The target was a BLUF domain-containing protein from Pseudomonadota, possibly one domain of it: MDMSDLACWMYISRATILREDADQAIDAIVAVSRPRNAALQITGALVFSGDSFAQAIEGPAEAVAELRALIARDMRHAELMTVADGEQSSRDFASWSLAYSGTAHFVAREIERIRAAIHSEPYHSQRDLRRLLGELSS

Starting nanobody, numbered sequentially rather than by an antibody scheme: EVKLVESGGGLVQPGGSLRLSCAASGSNSNFIEIGWYRQTPGKQRDLVADISIFGFPFYGDSVKGRFTISRDNTKNTVYLQMNSLKPEDTAVYYCYGENRSGQTYWGQGTQVTVSS

Modelled complex:
């Protein structure tokens, strides 16, 4: 079945959550997000590296736009940078999940490398973030 | 049960070389990151080197160019080749790994002493 109005949005942001509060904060995010995103037909992946969030959301264009606005107002992060947005021909994710929450230096470094290259290498940044989110989801 | 076991530490002269090994048992390539930290008495553990699930190595600034990390997935073992050793490399070296769920595993540590 073709999803002609399927949209995607990918972003990176800096977390404002204190590290000592991170487990509780991430649990709260997931508890709200999983049922809401399922109801909105939103699939994707969220990553938390201790210092940063990265996420892809995909779904009906109106639902993606509404969720993007909610995420942009969320006080648990700042310095939000869009890595990719627009129409998409198919879904990359079967459901919405927290793909990773942890302290691996590799994850943090990859997010920072992508963040630094968003403007100079936009297509590589998009490809690399999609790869990171996909690998951590599997 | 996941275990990380280090070997290869010892006493070496400045300018010498050592090769550390870290054998992981009870798991099969489920670490997104595995590598080495080191610690001197009274200090926090410092990152020495790690290697990601993508196979990309990373090195702390003080060891870049002198140390090489590698991973043998068939033996579930990580190696740290340490060349051009300096007295300031003296420390206990710990293997560590982190899985997709964010769980961290640490080895027991192996002493490296660089002294004439």

All structures and binding changes here were computed predictions, not measurements.

The first design swapped E33T and F54D into the starting nanobody. In CDR1, E33 had packed against target A104, H105 and F106, hydrogen-bonded to the backbone of the last two, and formed a salt bridge with R109. In CDR2, F54 had rested on target F106, R131 and E135. The model predicted a much weaker interface and found no reliable pose. Threonine probably lacked glutamate's reach, and aspartate may have been repelled by target E135, but the two effects could not be separated.

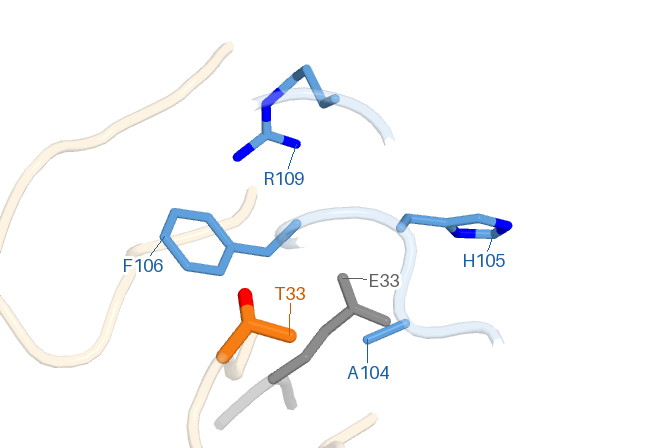
E33T near target A104, H105, F106 and R109, with the old side chain gray, the new one orange and target residues blue. Each close-up shows one of several predicted models, with close polar atoms joined by dashes; the text follows the consensus of the predictions, so the two can differ.

D50N and F54W came next, both in CDR2. D50 had formed a salt bridge with target R109, while F54 had covered target F106, R131 and E135. Predicted binding was, in a word, worse, and by a wide margin. The binder's placement became uncertain. The lost charge, the bulkier ring or both could have been responsible.

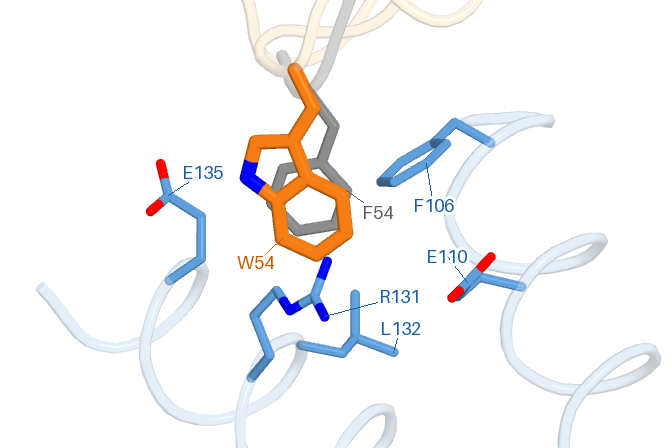
F54W with target F106, E110, R131, L132 and E135.

Another design paired F58Y with R100N. F58, in CDR2, had leaned on target R109, and the binder's R100, in CDR3, had held target E135 through a salt bridge and a backbone hydrogen bond. Predicted affinity went down, with no dependable pose. Asparagine could not supply the salt bridge, though the added hydroxyl at 58 may also have mattered.

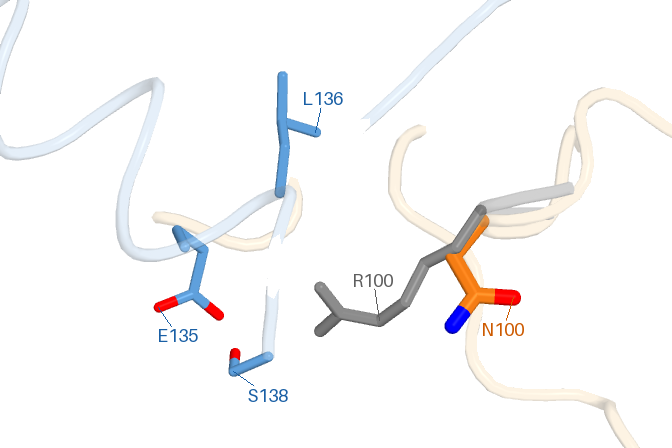
R100N with target E135, L136 and S138.

P57I changed a CDR2 proline that had no persistent contact with the target. The swap severely impaired predicted binding and left the docking unresolved. Contacts did not explain this; proline may have helped shape the loop in this sequence.

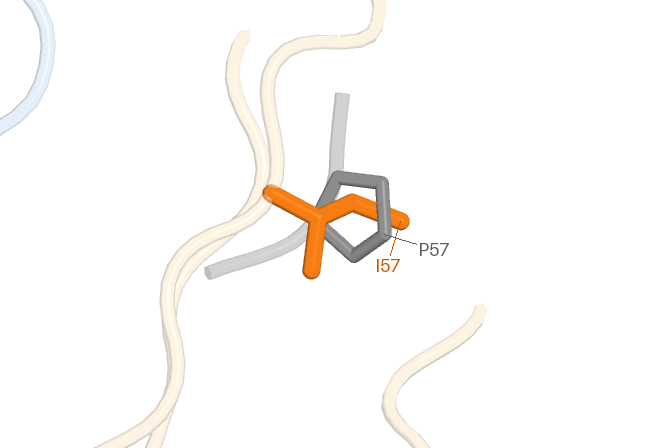
P57I laid onto the earlier design's pose, with no target residue close enough to draw.

E33T was then combined with R100Q. E33 had gripped target A104 to F106 and paired with R109, while the binder's R100 had paired with target E135. The computed verdict was strongly detrimental, and no pose was trustworthy. Removing two salt-bridging residues was a plausible cause, with neither swap's share known.

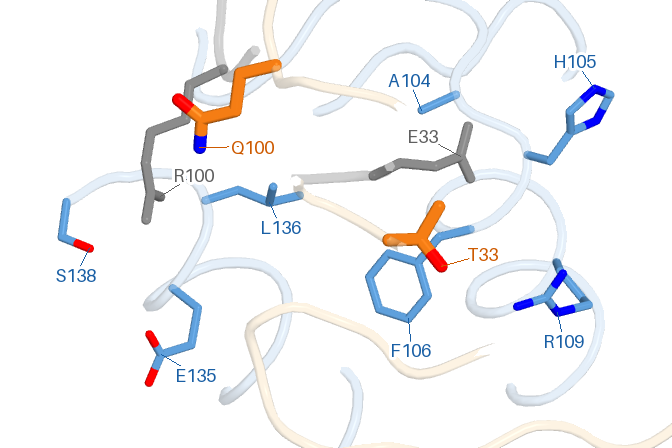
E33T and R100Q with target A104, H105, F106, R109, E135, L136 and S138.

I32K and F54E followed. I32, in CDR1, had nestled against target Y100, A104 and L136, and F54 against target F106, R131 and E135. Predicted affinity came out far behind the working design, still the starting nanobody. The model could not settle on a placement, perhaps because both swaps put charges where nonpolar side chains had packed.

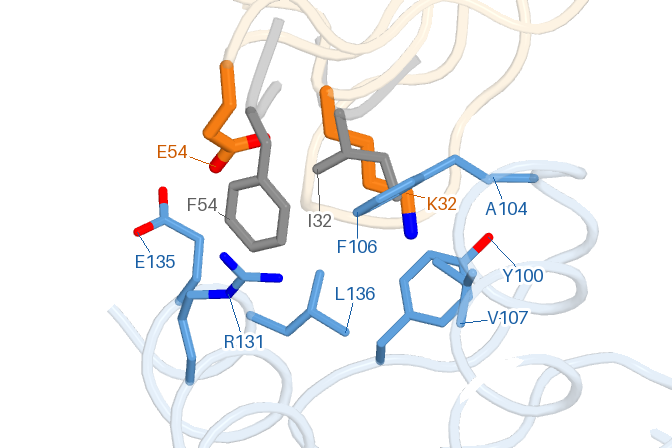
I32K and F54E laid onto the earlier pose, with target Y100, A104, F106, V107, R131, E135 and L136.

F54Y alone added a hydroxyl to the ring lying against target F106, R131 and E135. The model indicated a weaker interface, without a reliable pose. Together with the aspartate, tryptophan and glutamate designs, this suggested a site with little tolerance for extra polarity or bulk.

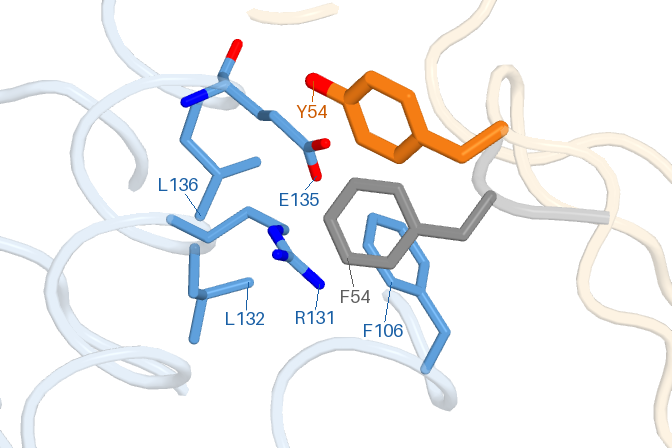
F54Y with target F106, R131, L132, E135 and L136.

R100I replaced the binder arginine that had bonded to the side chain and backbone of target E135. The prediction came down to one word: worse. No convincing pose emerged. Like asparagine and glutamine, isoleucine lacked arginine's long, positively charged hydrogen-bond donor, which probably suited the end of this target helix.

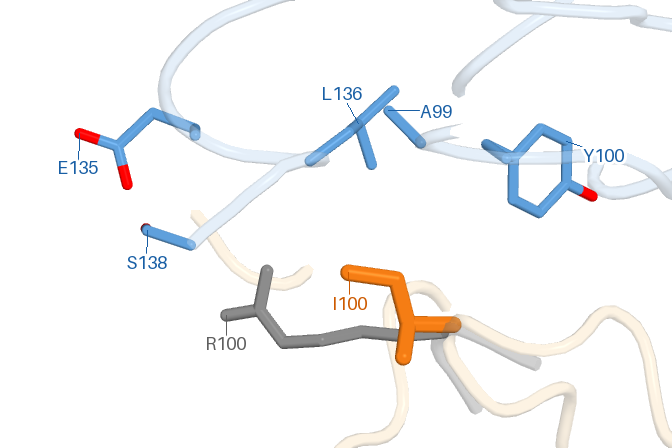
R100I with target A99, Y100, E135, L136 and S138.

F56Y added a hydroxyl to a CDR2 ring that had made no lasting target contact. Predicted affinity went up, and this became the working design. Y56 packed against target F106 and hydrogen-bonded to R131, although binder E33 lost its packing on F106. Tyrosine likely suited this spot by offering a ring to the aromatic surface and a hydroxyl to its charged border.

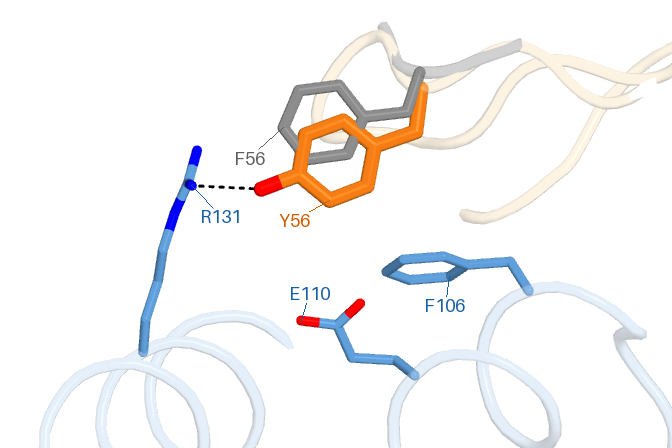
F56Y with target F106, E110 and R131.

On that background, I32L altered the side chain touching target Y100, A104 and L136. The swap impaired predicted binding. L32 touched only target F106. Binder E33 lost its contacts with target A104 and H105, while binder E98 gained packing and hydrogen bonds at H105. Leucine's different branching may have unsettled CDR1's fit.

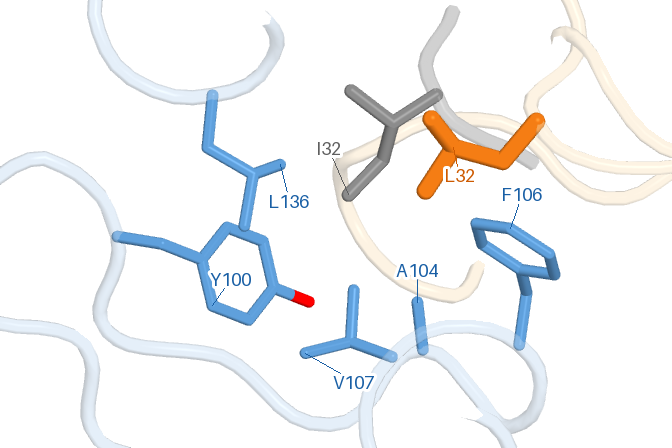
I32L with target Y100, A104, F106, V107 and L136.

F58R replaced the ring resting on target R109. The computed verdict was that it made little difference, and the working design stayed. R58 still packed against R109 despite their like charges. Binder I32 traded its earlier partners for target F106, binder E33 regained F106, and binder E98 bonded to the target's H105 backbone. The ring at 58 appeared dispensable.

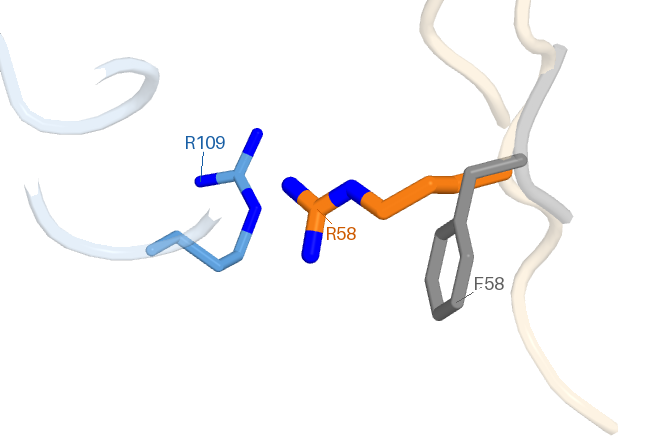
F58R near target R109, with the old binder laid onto the new pose.

The next design combined P57I and F58G. P57 had lacked a steady target contact, and F58 had lain against target R109. Predicted affinity came out far ahead, so both swaps joined F56Y in the working design. Each new residue only grazed R109. Binder I32 and E33 gained packing on target F106, and framework L47 on target H105. I32 left target A104 and L136, and E33 lost its salt bridge. These contacts did not clearly explain the gain. Since P57I alone had fared badly in the starting sequence, glycine may have let CDR2 reshape around the isoleucine, possibly helped by Y56.

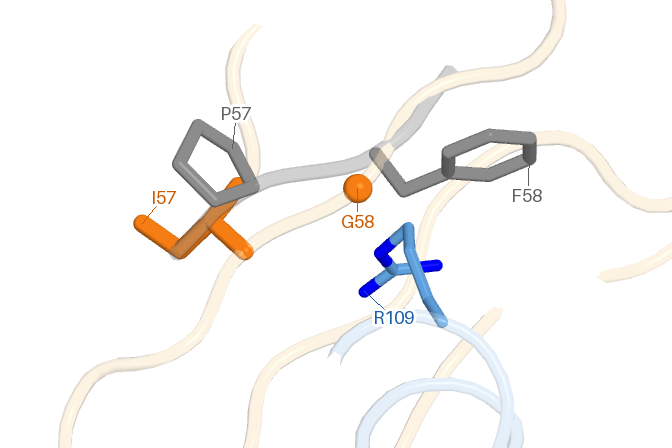
F58G and P57I with target R109.

Y56S and G58D were tried on this working design. Y56 now packed against target F106, E110 and E135 and hydrogen-bonded to E135, while G58 just brushed target R109. The model predicted a much weaker interface. The pose shifted, S56 scarcely reached target R131, and D58 found no stable partner. Binder E33 recovered its salt bridge but lost contacts with target A104 and H105. Losing the ring, glycine's flexibility or both probably outweighed the new contacts.

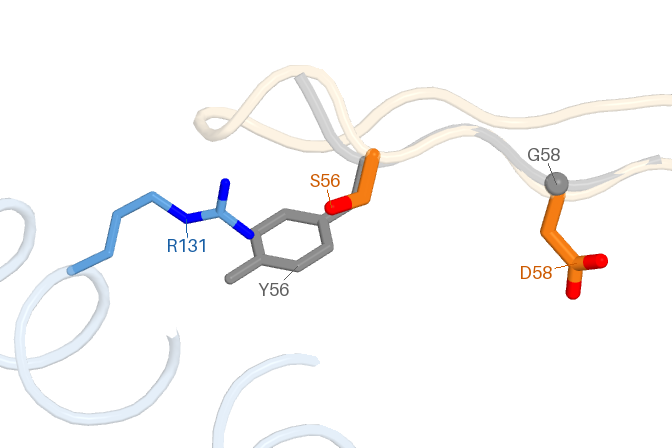
Y56S and G58D near target R131, with the old binder laid onto the new pose.

Y56W was paired with E98Y. Y56 had contacted target F106, E110 and E135. E98, in CDR3, had packed on target T103 and A104 and hydrogen-bonded to their backbone and to the target's Y100 and T103 side chains. In short, predicted binding was worse. W56 spread onto target R131 and L132 and bonded to E110 instead of E135. Y98 packed along target G102 to A104 but hydrogen-bonded only to T103, and binder R100 lost its bond to the target's S138 backbone. Broader packing may not have repaid the lost hydrogen bonds, though neither swap was tested alone.

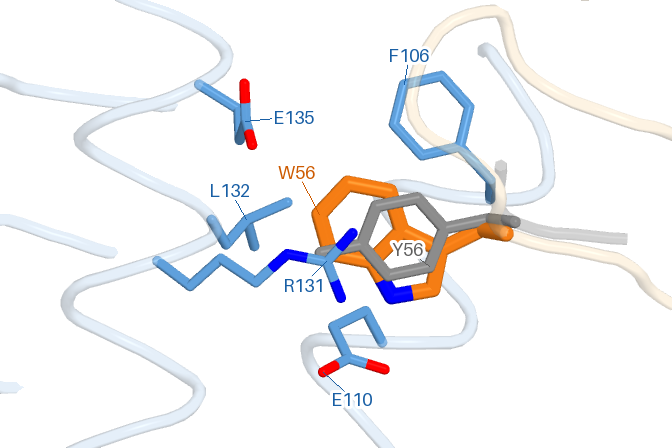
Y56W with target F106, E110, R131, L132 and E135.

Y96W and N99E both changed CDR3. Y96 had packed against target H105, and N99 had no regular target contact. Predicted affinity stayed about level, and neither swap was kept. W96 still lay against H105 and E99 found no partner, which likely explained the similar result.

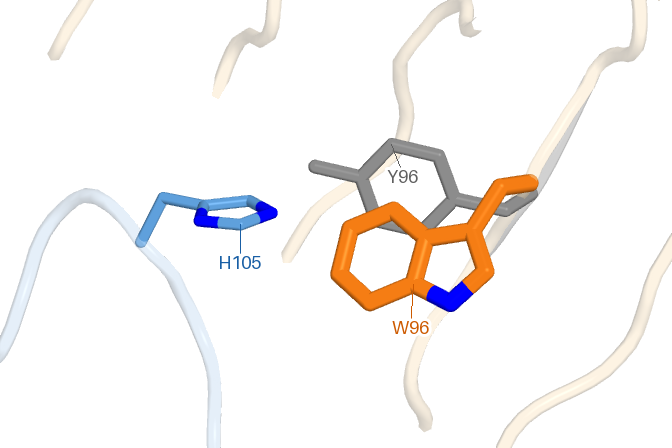
Y96W with target H105.

The best design carried F56Y, P57I and F58G. Its predicted binding was far better than the starting nanobody's, and its interface was modelled with confidence: EVKLVESGGGLVQPGGSLRLSCAASGSNSNFIEIGWYRQTPGKQRDLVADISIFGYIGYGDSVKGRFTISRDNTKNTVYLQMNSLKPEDTAVYYCYGENRSGQTYWGQGTQVTVSS

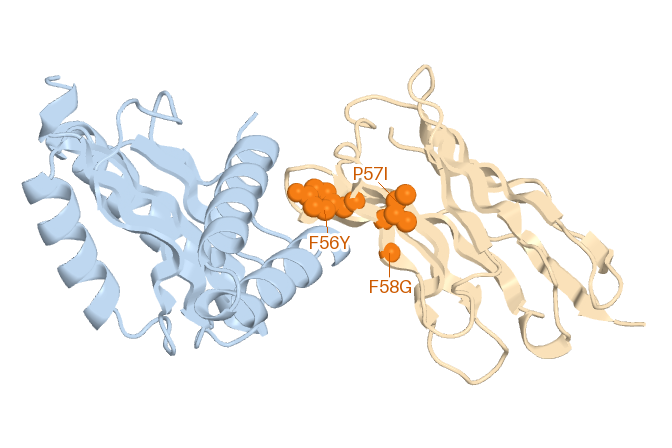
The final complex, with the target pale blue, the binder pale orange and side chains that differ from the start as orange spheres.

Overall, the predictions favored enclosing target F106 with binder I32, E33, S52, F54 and Y56, and meeting target H105 with framework Y37 and L47 and an aromatic at 96. They favored isoleucine at binder position 32, phenylalanine at 54, tyrosine at 56 and arginine at 100, which finally bonded to the backbone of target L136 and S138. The best design also kept three acids, though none was tested alone: E33 for the target's H105 and F106 backbone, D50 for target R109, and E98 for the loop around target T103. Isoleucine at 57 was favored only alongside G58 and Y56. The predictions argued against extra bulk or polarity at 54, neutral replacements for the binder's R100, and designs that gave up those acids or the ring at 56.